Student: Which surface does this 63-residue minibinder cover on its target, the 2-phospho-L-lactate guanylyltransferase from Sphingomonadaceae?

Target: MMRWTAIVPLKADGQRKTRLAGMLRPEARSMLSLRMFNHVVAVLRDHPRIGRIVLLACEPTDGWDGGWLADDGRGLNEELDAARMATGHATLVVHADLPLLVVEDMDVLLWVAERHGVALAPDRHGVGTNAVAIADMRDFRFKFGPDSFRTHLKQASDYGIVRRVGLAHDVDTQEDLQFVDACGWTNDIM

Starting binder: MTIEEALRIARRLGFPVGEGQNYVVHVKKKPDGSPPVITILEPDGRILILDVIDGILYIEIRN

Tutor: It covers the target strand from D158 to R163, its flanking loops, and the nearby helical residues W111, V112 and H116. The binder's first strand pairs with that strand through backbone hydrogen bonds from Y23, V25 and V27. Residues numbered above 100 are always the target's. All structures and binding effects here are predictions, and experiments might disagree.

Student: Should a candidate with N22D and Y23N bind worse than the start, our initial baseline?

Tutor: No, it is predicted to bind better, and becomes the baseline. In the binder loop, D22 keeps the hydrogen bond to the target's V165 backbone and adds a salt bridge with R164. N23 pairs with R163 as tyrosine does, while V25 stops packing against I161. The charge pairing may help, but neither mutation is tested alone.

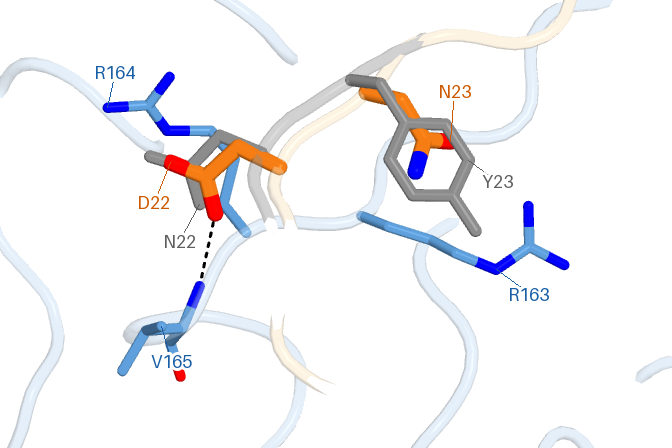
N22D and Y23N beside target R163, R164 and V165, with old side chains gray, new ones orange and target residues blue. Each close-up shows one of several predicted models, with close polar atoms joined by dashes; the text follows the consensus of the predictions, so the two can differ.

Student: Suppose D22N and G33N are introduced. What happens to binding?

Tutor: It is expected to weaken greatly. N22 still rests against target R164, but without the salt bridge or the V165 hydrogen bond. Loop position 33 has no stable contact either way, though replacing a flexible glycine could strain the loop.

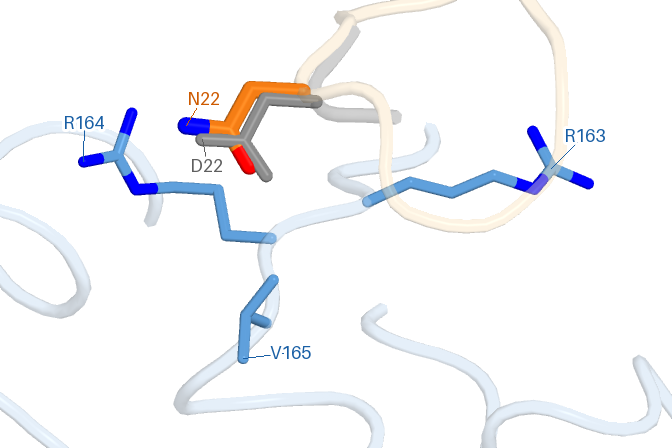
D22N beside target R163, R164 and V165.

Student: Does the candidate with V25L, H26T and K28R bind less well than the baseline?

Tutor: Yes, less well in the prediction. Along the binder strand, L25 gains packing against target I161, but T26 loses histidine's hydrogen bonds to H116 and D158, and R28 only grazes D158, where lysine forms a salt bridge. Binder D22 also loses its salt bridge, and K29 shifts its hydrogen bonding from A156 and S157 to D158. The polar losses plausibly outweigh the added packing.

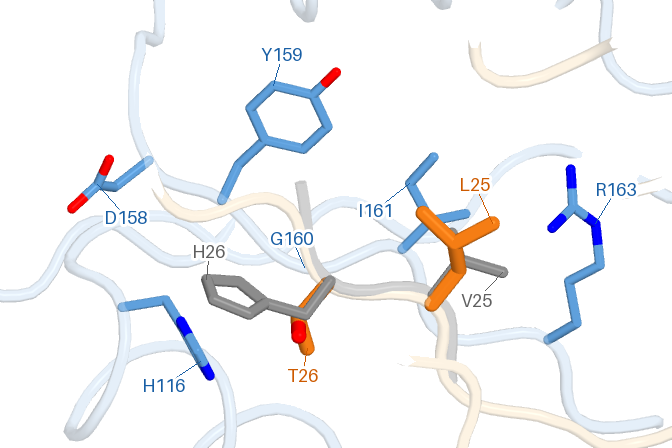
H26T and V25L with target H116, D158, G160 and I161.

Student: Is the binder improved by D22V and V25E?

Tutor: It appears not; predicted binding is far worse. V22 lies against target R164 but gives up the salt bridge and the V165 hydrogen bond. E25 keeps the backbone pairing with I161 and forms a salt bridge with R163, which does not rescue the combination.

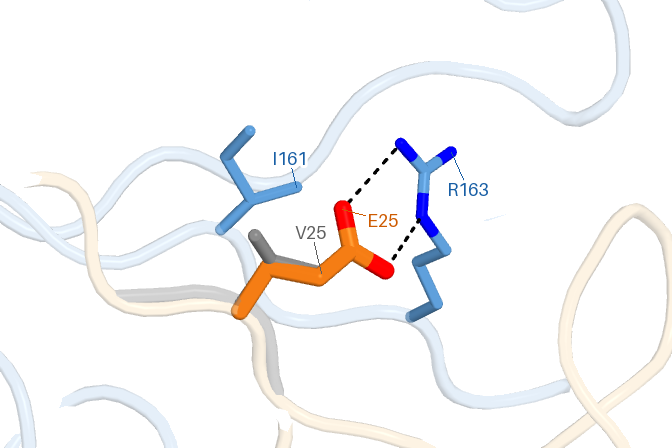
V25E beside target I161 and R163.

Student: Does the candidate with E19S and V27I lose affinity?

Tutor: Yes, computed affinity falls sharply. Loop position 19 has no lasting contact in the baseline or the candidate. I27 keeps valine's contacts with target Y159 and also reaches I161. The extra bulk may fit poorly, but the contacts do not explain the drop.

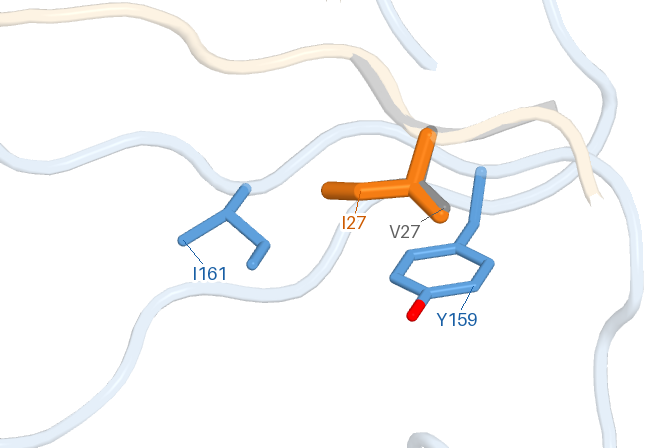
V27I with target Y159 and I161.

Student: In deciding what to keep, should we expect L7R, N23L and K29S to worsen binding?

Tutor: Yes, the prediction is far worse than for the baseline. This candidate cannot be placed reliably on the target, so its contacts are unknown. In the baseline, helix residue L7 brushes target R163, N23 pairs with it, and K29 holds the A156 and S157 loop. Which replacement matters is unclear.

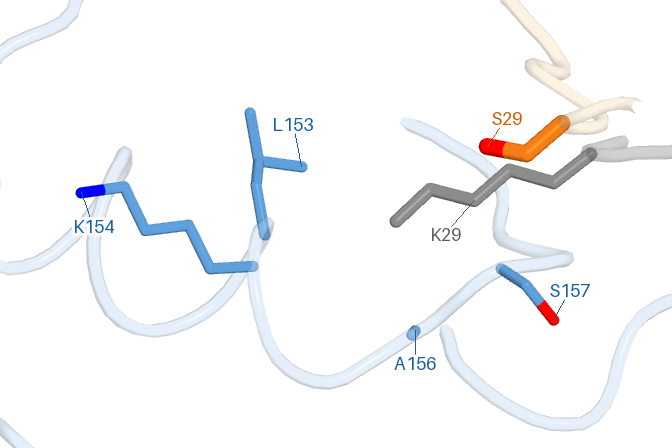
K29S near target L153, K154, A156 and S157.

Student: What would happen with L7I, E19K and K29R?

Tutor: Modelled binding weakens greatly, for no reason evident in the contacts. I7 skims target R163 like leucine, position 19 remains unengaged, and R29 reproduces lysine's hydrogen bonds to A156 and S157.

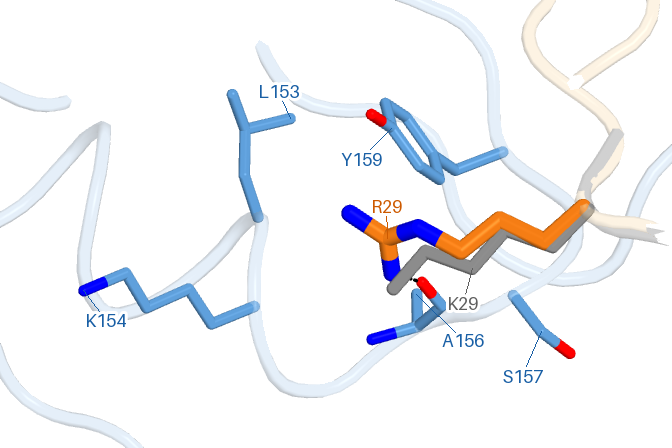
K29R near target A156, S157 and Y159.

Student: Does a candidate carrying R12E, Q21D and D22N bind less well?

Tutor: No, it is predicted to bind better, and is the new baseline. Helix position 12 makes no stable contact, and loop position 21 only grazes target R163, before and after. N22 gives up the R164 salt bridge but keeps its packing and, here, the V165 hydrogen bond. A more negative binder may suit this arginine-bearing patch, though no new contact accounts for the gain.

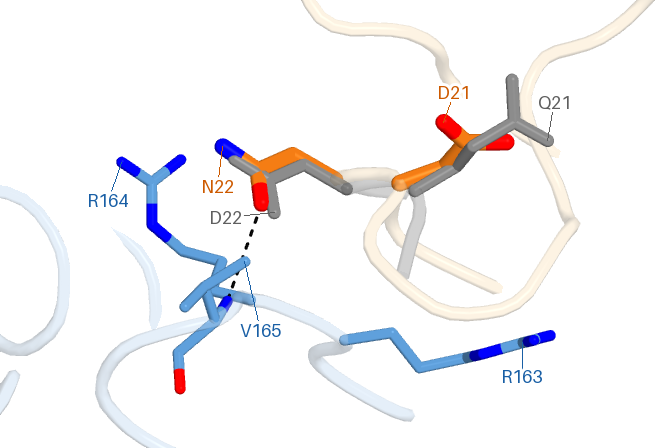
D22N and Q21D beside target R163, R164 and V165.

Student: Do N22S, N23S and V25E improve the binder?

Tutor: Apparently not; computed binding worsens. S22 loses the hydrogen bond to target V165 and hardly reaches R164. S23 keeps its backbone pairing with R163 but no longer packs there. E25 adds a salt bridge to R163 while staying against I161. The serines may be too small to cover the arginines.

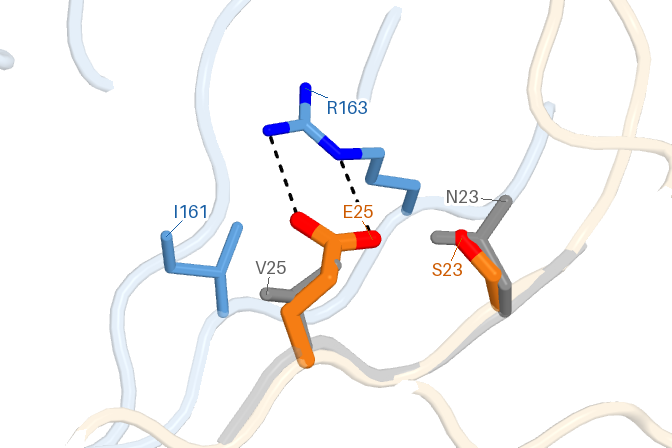
V25E and N23S with target I161 and R163.

Student: Is affinity lost with E19R and H26R?

Tutor: Yes, a loss is predicted. In this baseline E19 forms a salt bridge with target R124, which reversing the charge removes. R26 retains the H116 contacts and meets D158 through a salt bridge, but binder V24 stops packing against V112. Either the charge reversal or the longer side chain at 26 could be responsible.

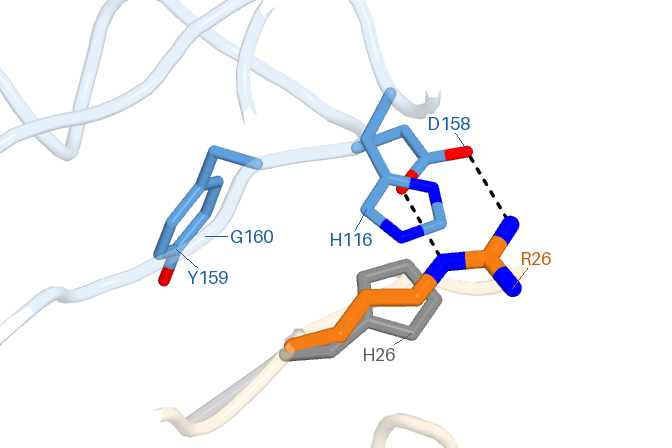
H26R with target H116, D158, Y159 and G160.

Student: Should P16K, D21N and N23Y leave binding worse than the baseline's?

Tutor: No, it is expected to improve, and this candidate becomes the baseline. Loop position 16 has no settled contact either way, N21 brushes target R163 as aspartate does, and Y23 keeps the same pairing and packing with R163. An aromatic ring can lie favorably against arginine, but the contacts single out no cause.

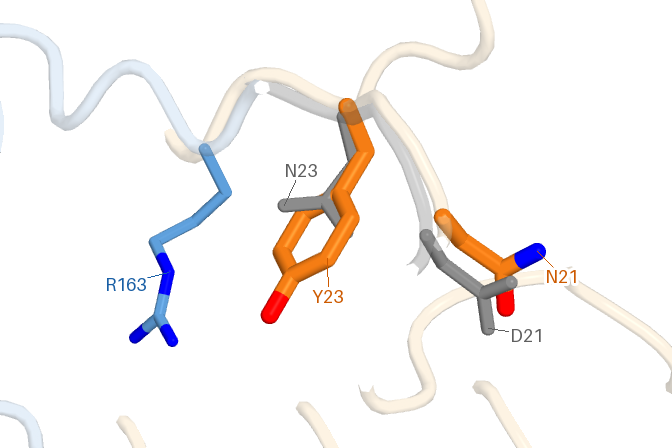
N23Y and D21N beside target R163.

Student: Suppose E19P, N22D and E42M go in. What follows?

Tutor: Little change in predicted binding, so the baseline stays. D22 adds the salt bridge with target R164, while position 19 and second-strand position 42 stay unengaged. That salt bridge is evidently no guarantee of a gain.

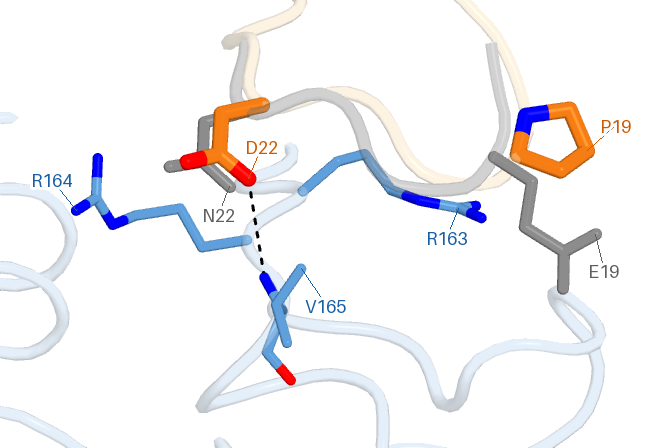
N22D and E19P with target R163, R164 and V165.

Student: Does the candidate with N22D, V24M and K29M bind less well?

Tutor: Yes, far less well in the model. D22 again pairs with target R164. M24 extends beyond V112 to V108, binder L41 loses its packing against W111, and M29 loses the hydrogen bond to the A156 backbone. Since D22 is tolerated elsewhere, suspicion falls on the methionines: one may crowd the target helix, and the other lacks lysine's amino group.

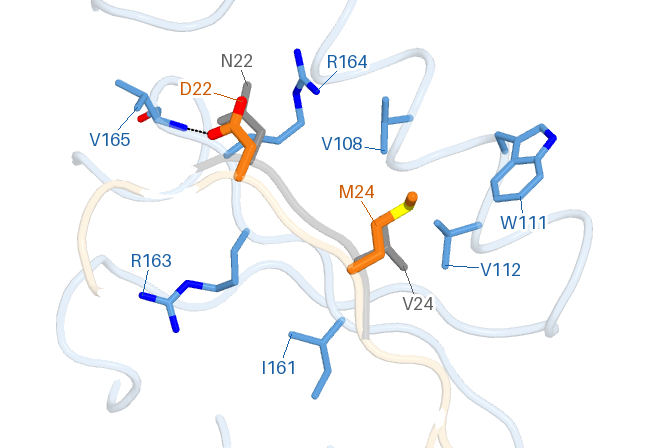
V24M and N22D with target V108, W111, V112 and R164.

Student: Is the binder improved by I3T and V25W?

Tutor: It appears not; expected binding drops steeply. In the baseline, helix residue I3 and strand residue V25 both pack against target I161. The smaller, polar T3 loses that contact, while W25 keeps valine's pairing and packing. Lost hydrophobic cover or tryptophan's bulk could each contribute.

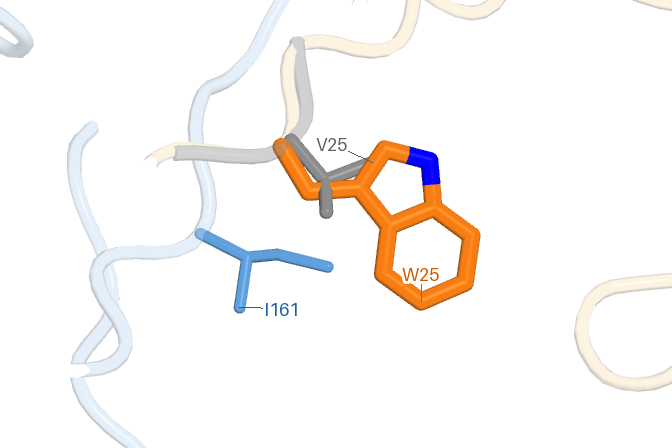
V25W beside target I161.

Student: Do E12R, N22E and E42N cost affinity?

Tutor: Yes, a great deal, by the prediction. E22 keeps the hydrogen bond to target V165 and gains a salt bridge with R164, but its longer side chain brings negative charge close to D105. Repulsion is plausible. Positions 12 and 42 still make no stable contact, though their mutations both shift the binder's charge in the positive direction.

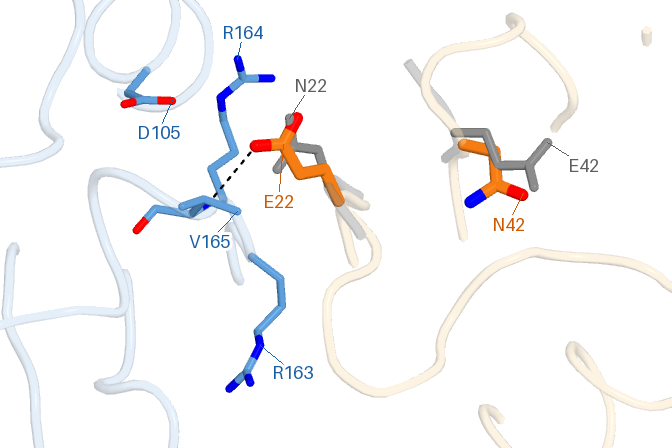
N22E and E42N with target D105, R164 and V165.

Student: Should a candidate with N22G and L41A bind worse than the baseline?

Tutor: Yes, it is computed to bind worse. G22 loses the hydrogen bond to target V165 and only skims R164. On the second strand, A41 no longer reaches W111 as leucine does. Both mutations remove contacts, so either may contribute.

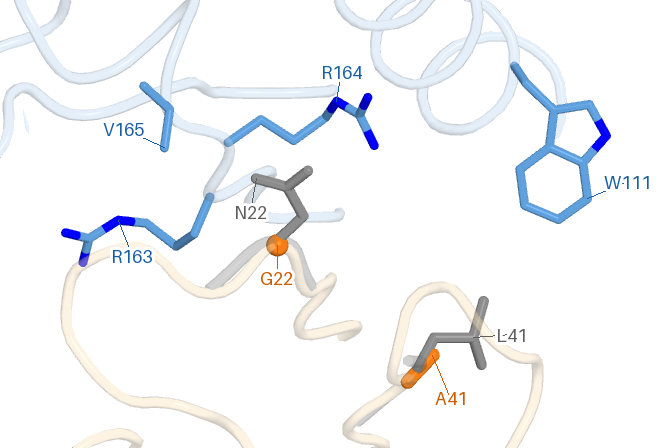
N22G and L41A with target W111, R164 and V165.

Student: What would Y23D and V27L do to binding?

Tutor: They are predicted to weaken it greatly. D23 trades tyrosine's packing against target R163 for a salt bridge, keeping the backbone pairing. L27 retains the Y159 contacts, while binder L7 and H26 newly pack against R163 and Y159, respectively. Losing the ring or enlarging position 27 may be costly, but the two cannot be separated.

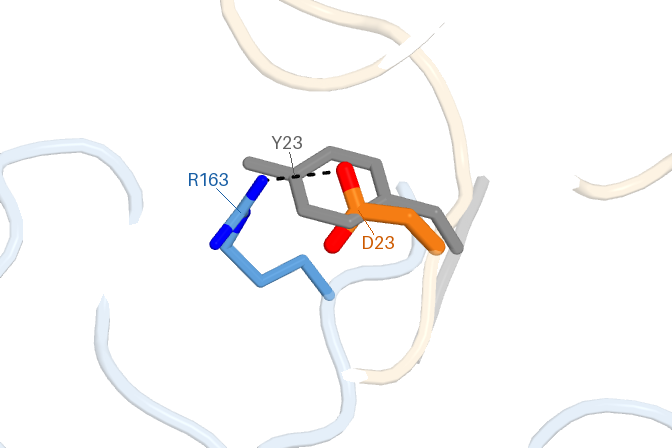
Y23D beside target R163.

Student: Does the candidate with I3N, V25H and V27I bind less well?

Tutor: Yes, modelled binding is much weaker. N3 only grazes target Y159 and I161, whereas isoleucine packs against I161. H25 keeps valine's contacts, and I27 again reaches I161 as well as Y159. Polar or bulkier side chains may suit this hydrophobic patch poorly.

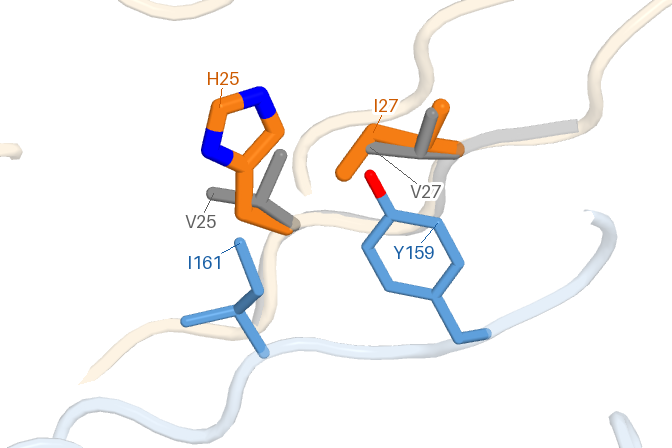
V27I and V25H with target Y159 and I161.

Student: Which design is best overall?

Tutor: The baseline reached with P16K, D21N and N23Y: MTIEEALRIARELGFKVGEGNNYVVHVKKKPDGSPPVITILEPDGRILILDVIDGILYIEIRN

Its predicted binding is far better than the starting design's, and its interface is modelled with confidence. Positions 22 and 23 are back to their original residues, leaving R12E, P16K and Q21N as the net mutations. None makes a firm target contact, so their benefit is presumably indirect. Relative to the start, binder I3 packs against I161 and the salt bridge from E19 to R124 is absent.

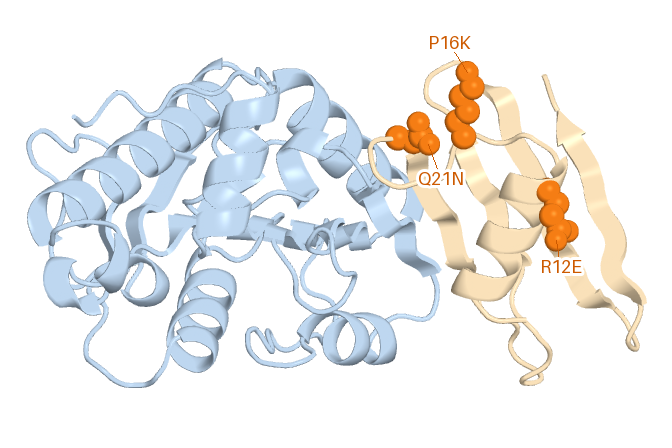
The whole final complex, with the target pale blue, the binder pale orange and the side chains changed by R12E, P16K and Q21N as orange spheres.

Student: What does this target want from a binder?

Tutor: The predictions favor a strand whose backbone pairs at positions 23, 25 and 27 with target R163, I161 and Y159. Side-chain preferences are less certain, because the mutations come in groups. Compact valines at 24, 25 and 27 suit target V112, I161 and Y159, supported by hydrophobic I3 against I161 and L41 against W111. Tyrosine or asparagine serves at 23.

Around that core, they favor polar anchors: asparagine or aspartate at 22 for target R164 and V165, histidine at 26 for H116 and D158, lysine at 28 for D158, and lysine at 29 for the A156 and S157 loop. They disfavor candidates that enlarge the valines, make position 3 polar, shrink 22 or 41, or put a long acidic side chain near target D105. Nor do they reward a new salt bridge that comes with lost packing or hydrogen bonds.